Nanobody changes against a Polyporaceae HPt domain-containing protein

The target is an HPt domain-containing protein from Polyporaceae.

Target sequence: MAEAYFTQASTTFVDMDQAFEKKDLAKLSSLGHFLKGSSAALGVSAVQATCEHIQHYGALRDEEHGTDLTAEDALAKIAPLLKRVKREYEVAERWLKNWYKQNATPAEA

Starting nanobody, numbered sequentially along the chain: QVQLQESGGGLVQAGGSLRLSCAVSGITVSSAFMYWYRQAPGKQRELVAIITPRGTTVYADSAKGRFTISRDNTKNTVYLQMDNLKPEDTAVYYCNAVRGTSDYWGQGTQVTVSS

This is the structural model for those sequences.
Amino acid sequence: MAEAYFTQASTTFVDMDQAFEKKDLAKLSSLGHFLKGSSAALGVSAVQATCEHIQHYGALRDEEHGTDLTAEDALAKIAPLLKRVKREYEVAERWLKNWYKQNATPAEA
Amino acid sequence: QVQLQESGGGLVQAGGSLRLSCAVSGITVSSAFMYWYRQAPGKQRELVAIITPRGTTVYADSAKGRFTISRDNTKNTVYLQMDNLKPEDTAVYYCNAVRGTSDYWGQGTQVTVSS
């Protein structure tokens, strides 16, 4: 479970950067939705919450203010979230790897 | 190792223009997402403009139509051309480089727009 998440998150951040380069809001929304679900499954709540914002901004919706966004406004709002989510992920990754080292199941591993 | 040095700030009358420069050493500007941010007194730092590794540009609403981000890869320098300046553009402007999870900031340059 966790190893798949680490690979998925790493790949997703690369894909998000590429989608941002192309101004592909639909792809950004899809990637946000995907990583939100994976993060929820592992209880990684900070990454989950940030991915939800990326998902909604990529759908051209500002849920916080109840307004619709232009593509350019959505990209400007997503940019700092891409920085934030990667930082939140680093914290979560460190925590998860520490937890599994301490709680590894020797007989089953 | 990685250093970002902003320059080109100063005092300018409303309606005027300035060009900010961000000289970068230690990384290649085309390998990073390059940002301009600004911070007015008593306010939080806010995004102004982005240029991506492939040259795609994105602007905050406050900058659209007035500011232009660009870069010169041979000088390893990022620019912010600011036209039609307004008093509300008064702030310290910061250059920021992000590559992967590495995040580098300059010390900032003051822009003051008088009415």

Every structure and every shift in binding described here is a computer prediction, not an experimental observation.

What happens when the first trial makes Thr52Val + Gly55Asn in the nanobody's CDR2?

Predicted affinity falls sharply, and the model cannot place the binder reliably. Thr52 rests against target Phe20 and Glu21 and hydrogen-bonds to Glu21, while Gly55 only grazes Glu21. Valine lacks the hydroxyl for that bond, and asparagine may strain a turn suited to glycine, but their effects cannot be separated. The starting sequence remains the working design.

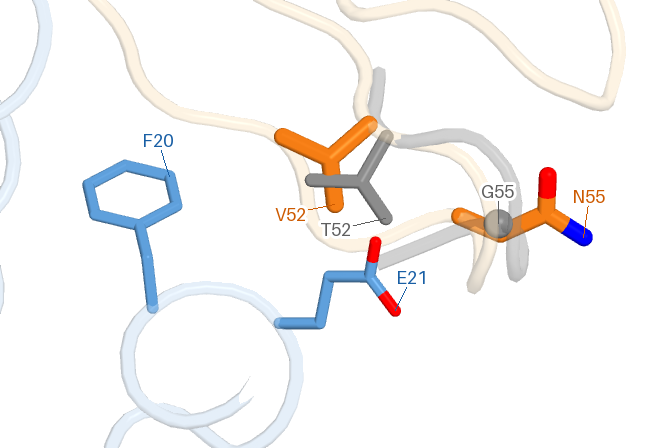
Thr52Val + Gly55Asn beside target Phe20 and Glu21, with old side chains in gray, new ones in orange and target residues in blue. These views use one predicted model apiece and draw its polar contacts as dashes; the description keeps to bonds found in a majority of the models.

How does Pro53Thr, in the same loop, fare?

It ranks far worse, with no dependable pose. Pro53 hardly reaches target Glu21, so lost contact explains little. Its rigid ring may instead hold CDR2 in shape for its neighbors.

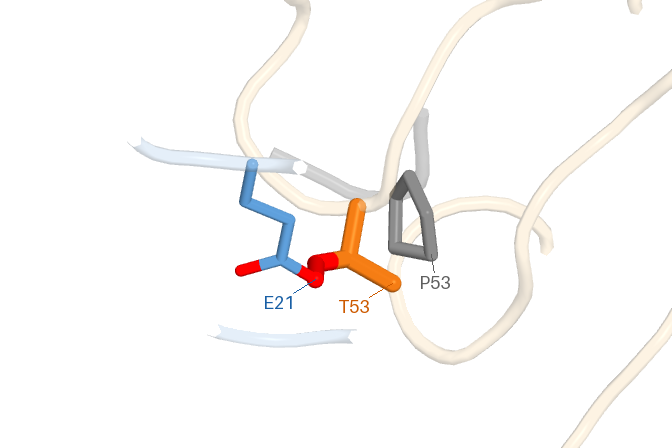
Pro53Thr near target Glu21.

What about Pro53Tyr + Asp103Gln?

The pair is predicted to be strongly deleterious, and its placement is uncertain. The proline is again removed, and neutral glutamine cannot keep the salt bridge from Asp103, in CDR3, to target Arg87. Either change could be responsible.

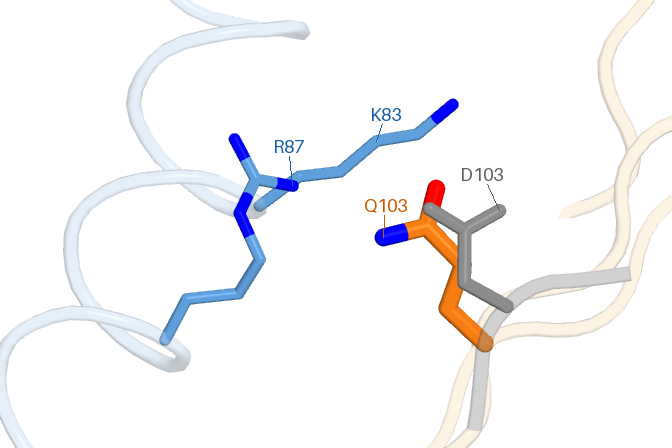
Asp103Gln with target Lys83 and Arg87.

What does Phe33Asn do in CDR1?

It comes out far behind in the prediction, without a settled binding position. Phe33 lies against target Asp17 and Phe20. A small polar amide probably cannot replace the broad surface that the ring offers to this helix.

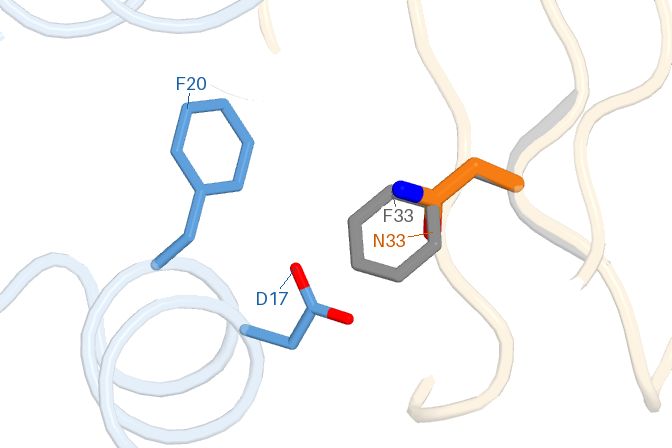
Phe33Asn, laid onto the earlier design's pose, with target Asp17 and Phe20.

Back in CDR2, how does Thr56Ser compare?

It underperforms badly in silico and yields no trustworthy pose. Thr56 hydrogen-bonds to the backbone of target Glu21 and nestles against Glu21 and Lys23. Serine keeps the hydroxyl, so the missing methyl may matter for packing or for aiming that bond.

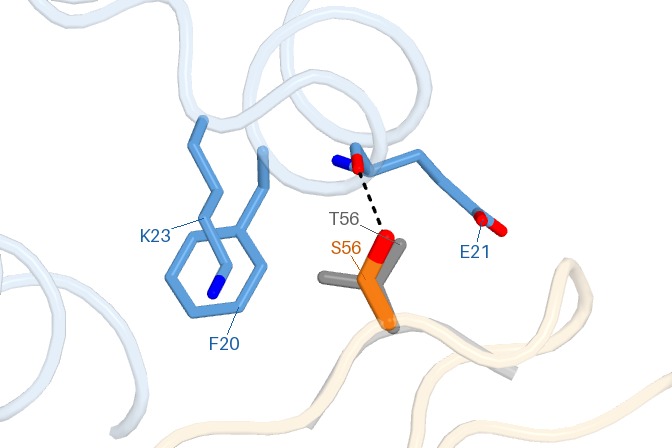
Thr56Ser with target Phe20, Glu21 and Lys23.

And Thr56Leu at the same position?

Predicted affinity drops steeply here too, with no clear docking. Leucine offers more nonpolar surface but no hydroxyl for the backbone of target Glu21. Together, the two trials suggest that this site needs both threonine's hydroxyl and its compact, branched shape.

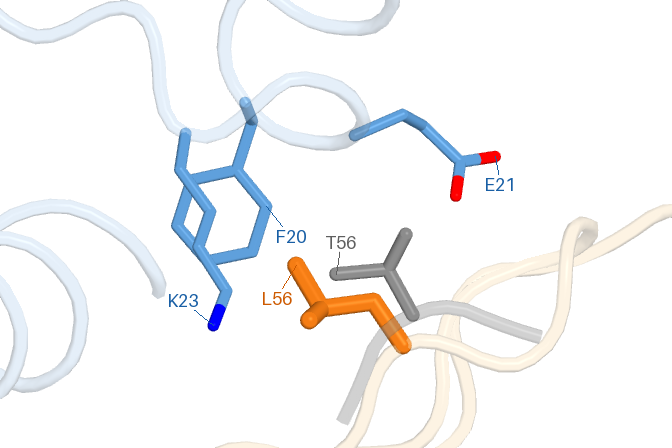
Thr56Leu with target Phe20, Glu21 and Lys23.

Where does Val58Pro, further along CDR2, leave the design?

It ranks much worse, and the model finds no convincing complex. Val58 sits on a nonpolar patch formed by target Phe20, Leu75 and Ala76. Proline may fit that patch poorly and distort the strand, where the backbones of binder Thr57 and Tyr59 bond to target Lys23 and Glu72.

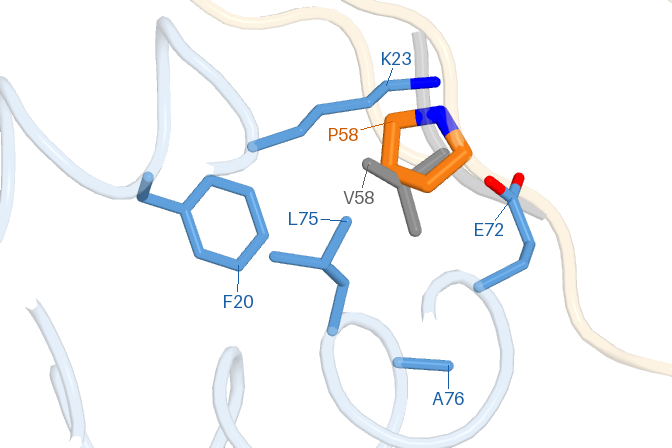
Val58Pro, laid onto the earlier design's pose, with target Phe20, Leu75 and Ala76.

What comes of exchanging positive side chains in CDR2 with Arg54Lys?

The change is predicted to be beneficial and enters the working design. Like arginine, lysine leans on target Glu21 and hydrogen-bonds to it through the binder's backbone. Elsewhere, binder Thr56 gains a hydrogen bond to Glu21, and binder Thr101 now meets target Lys86. The slimmer side chain may let the binder settle more closely, though its own contacts do not explain the gain.

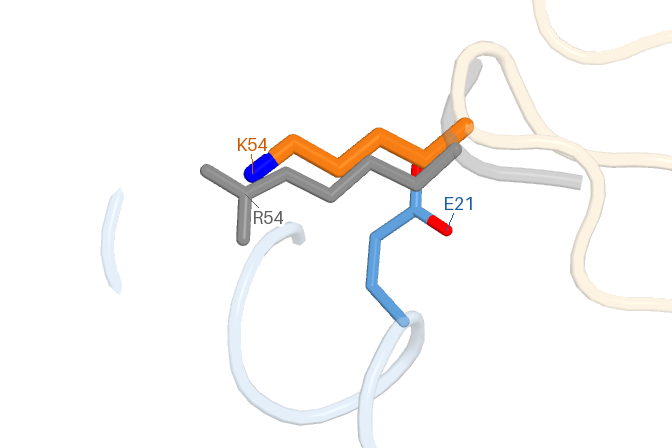
Arg54Lys beside target Glu21.

With Lys54 in place, how does Thr52Ser do?

It falls far behind the working design in the prediction, with no reliable pose. Serine could still hydrogen-bond to target Glu21, but it has less surface to set against Phe20 and Glu21. Threonine's methyl therefore seems important, and the earlier valine variant is consistent with a need for the hydroxyl too.

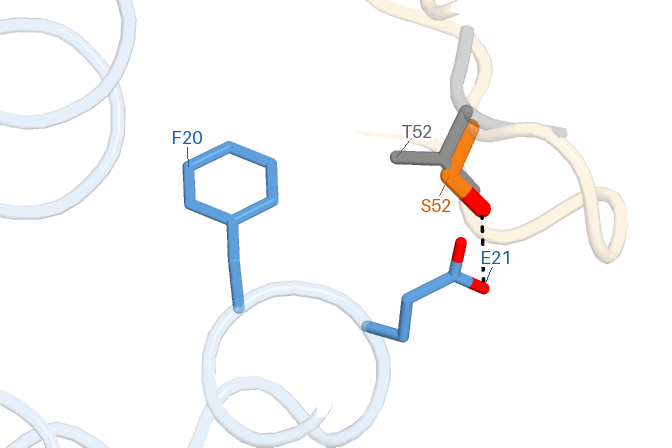
Thr52Ser with target Phe20 and Glu21.

What is the effect of Thr101Asn in CDR3?

Predicted affinity falls a long way. Thr101 touches target Lys86 and Glu90, whereas asparagine makes no lasting contact with the target. Binder Thr56 also loses its packing against Glu21. The amide may be a poor match for a spot that suits a short, branched side chain.

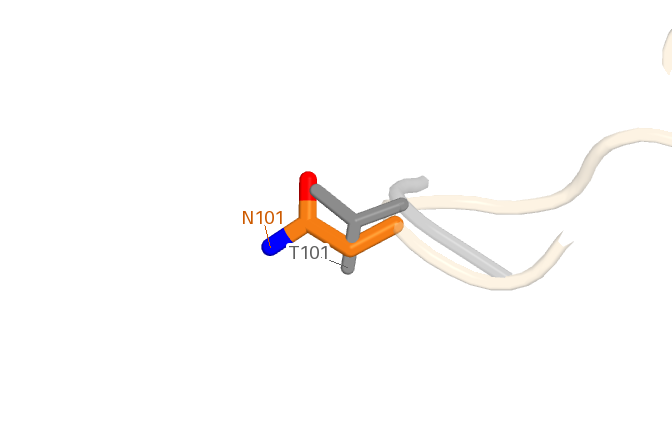
Thr101Asn, with the old binder laid onto the new pose and no target residue near enough to draw.

How does the CDR2 isomer swap Ile50Leu turn out?

It is predicted to be highly deleterious, and the binder has no well-defined position. In the working design, Ile50 contacts target Phe20 and Ala79. Leucine is the same size and similarly nonpolar, so the position of the branch is the likely issue.

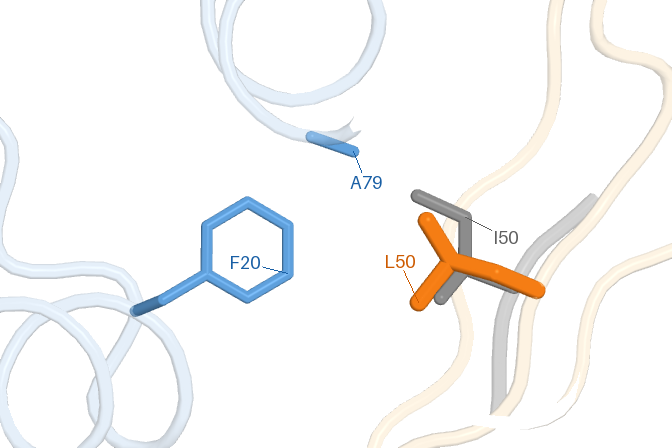
Ile50Leu with target Phe20 and Ala79.

What does a larger ring do in CDR1, with Phe33Trp?

It outperforms the working design by a wide margin in silico and is carried forward alongside Lys54. Tryptophan has the same target partners as phenylalanine, Asp17 and Phe20, while binder Ile50 loses touch with Phe20. The broader ring probably covers this surface more fully, a reading that also fits the poor result with asparagine.

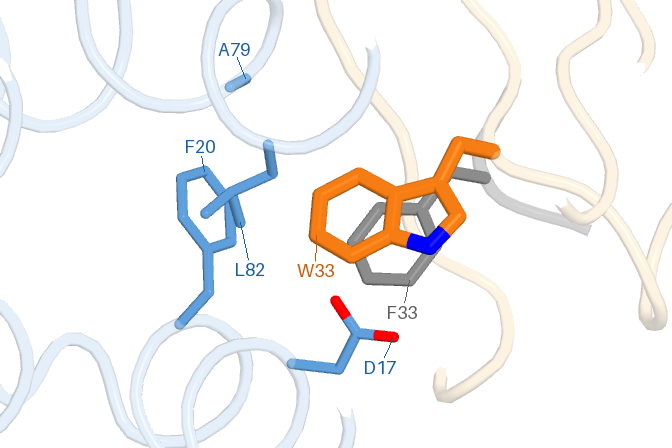
Phe33Trp with target Asp17, Phe20, Ala79 and Leu82.

Does Thr57Ile in CDR2 make a difference?

It is predicted to be neutral, so the working design keeps threonine. Both residues hydrogen-bond to target Lys23 through their backbone, which may be why the side chain matters little. Binder Lys64 gains a salt bridge to target Glu72, without an evident benefit.

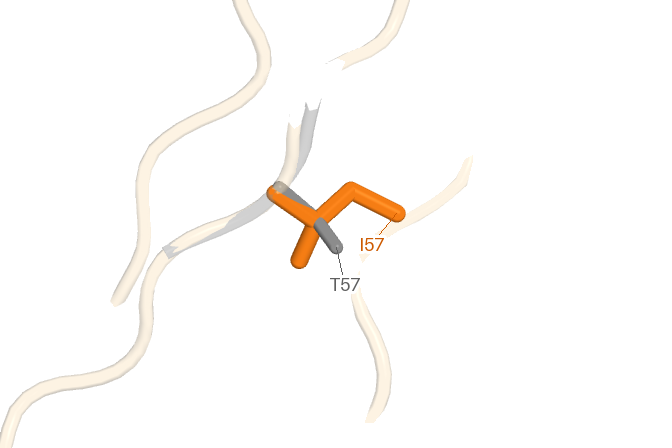
Thr57Ile, with no target residue near enough to draw.

What about Tyr59His, at the end of CDR2?

It ranks about level with the working design and is not adopted. Histidine keeps tyrosine's backbone hydrogen bond to target Glu72. Here too, the main chain seems to do the work.

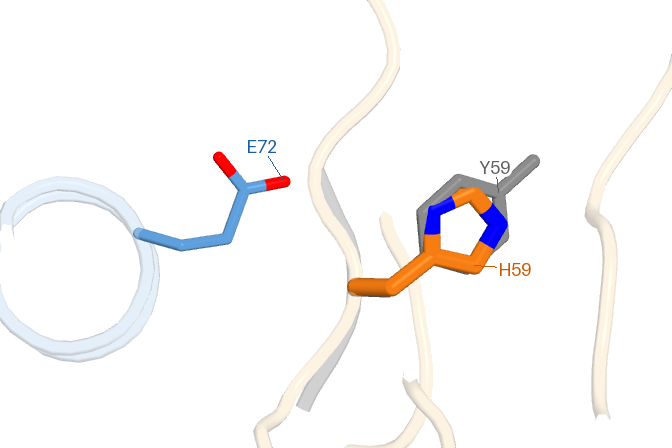
Tyr59His beside target Glu72.

How does Val29Ile in CDR1 perform?

It comes out behind in the prediction. Neither residue is in sustained contact with the target, and binder Asn96 even gains a hydrogen bond to target Lys83, so the contacts do not account for the decline.

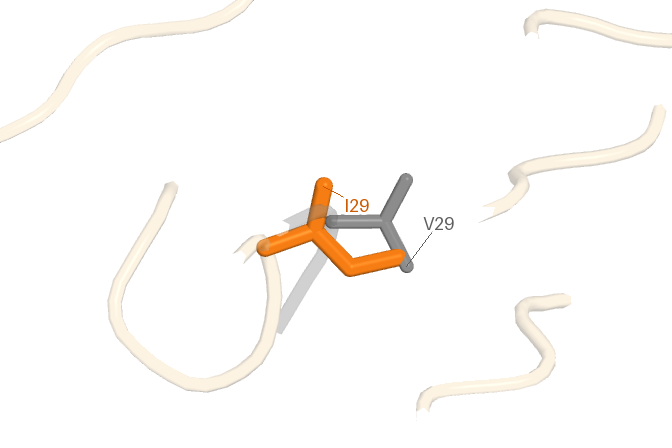
Val29Ile, with no target residue near enough to draw.

What follows from Asp103His in CDR3?

Predicted affinity drops greatly, and the binder adopts a different pose. In the working design, Asp103 forms a salt bridge with target Lys83, whereas histidine finds no stable partner. A negative charge appears to help anchor CDR3 by Lys83 and Arg87, consistent with the earlier trial that included glutamine here.

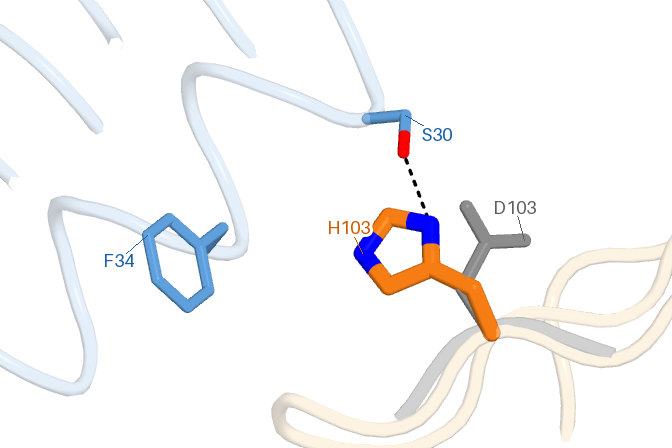
Asp103His, with the old binder laid onto the new pose, near target Ser30 and Phe34.

How does Val58Ala compare with the working design?

It ranks worse. Val58 fits against target Phe20, Glu72, Leu75 and Ala76, but alanine only brushes the first three. Binder Trp33 picks up target Leu82 and binder Ile50 picks up Ala79, apparently too little to compensate. As with proline, the result suggests that valine's shape suits this patch.

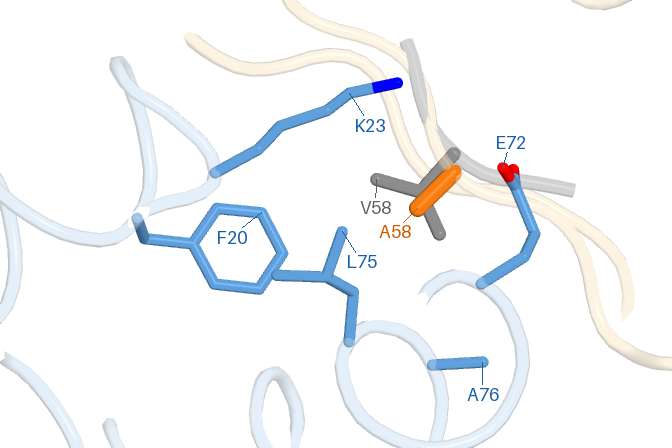
Val58Ala with target Phe20, Glu72, Leu75 and Ala76.

What happens with Thr57Ile + Val98Phe, in CDR2 and CDR3?

The pair comes out ahead in the prediction, and both changes join the working design. Ile57 keeps the backbone bond to target Lys23. Val98 reaches only target Lys83, while phenylalanine spans Lys83, Lys86 and Arg87, whose long side chains can lie against an aromatic face. Binder Tyr35 and Asn96 also gain contact with Lys83, and Ile50 with Ala79. Since Thr57Ile alone is neutral, Phe98 is the likely source of the gain, although it is not tried by itself.

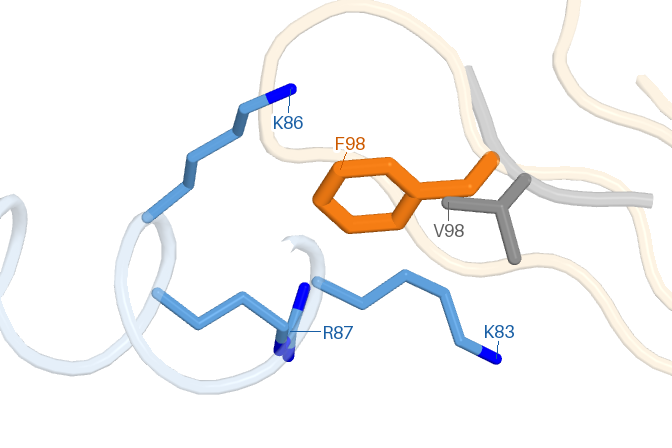
Val98Phe with target Lys83, Lys86 and Arg87.

The best design overall carries Phe33Trp + Arg54Lys + Thr57Ile + Val98Phe. It ranks far better than the start, and its interface is predicted with confidence.

Final sequence: QVQLQESGGGLVQAGGSLRLSCAVSGITVSSAWMYWYRQAPGKQRELVAIITPKGTIVYADSAKGRFTISRDNTKNTVYLQMDNLKPEDTAVYYCNAFRGTSDYWGQGTQVTVSS

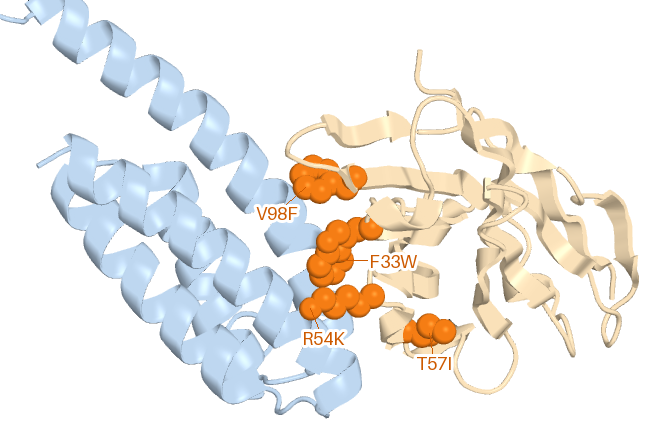
The whole final complex, with the target in pale blue, the binder in pale orange and side chains that differ from the start as orange spheres.

So what does this target want from a binder?

Around target Asp17, Phe20 and Glu21, the predictions favor a large aromatic at binder position 33 and a precisely shaped CDR2, with threonines at 52 and 56, proline at 53 and lysine over arginine at 54. The nonpolar surface of target Phe20, Leu75, Ala76 and Ala79 suits the branched binder residues Ile50 and Val58. Binder positions 57 and 59 bond through their backbones and tolerate the replacements tried.

Along the target helix bearing Lys83, Lys86, Arg87 and Glu90, the predictions favor an acidic residue at binder position 103, threonine at 101 and probably an aromatic at 98. They argue against shrinking 33 or 58, placing proline at 58, removing the charge at 103 or enlarging 29. Even conservative swaps at 50, 52 and 56 carry a large predicted cost.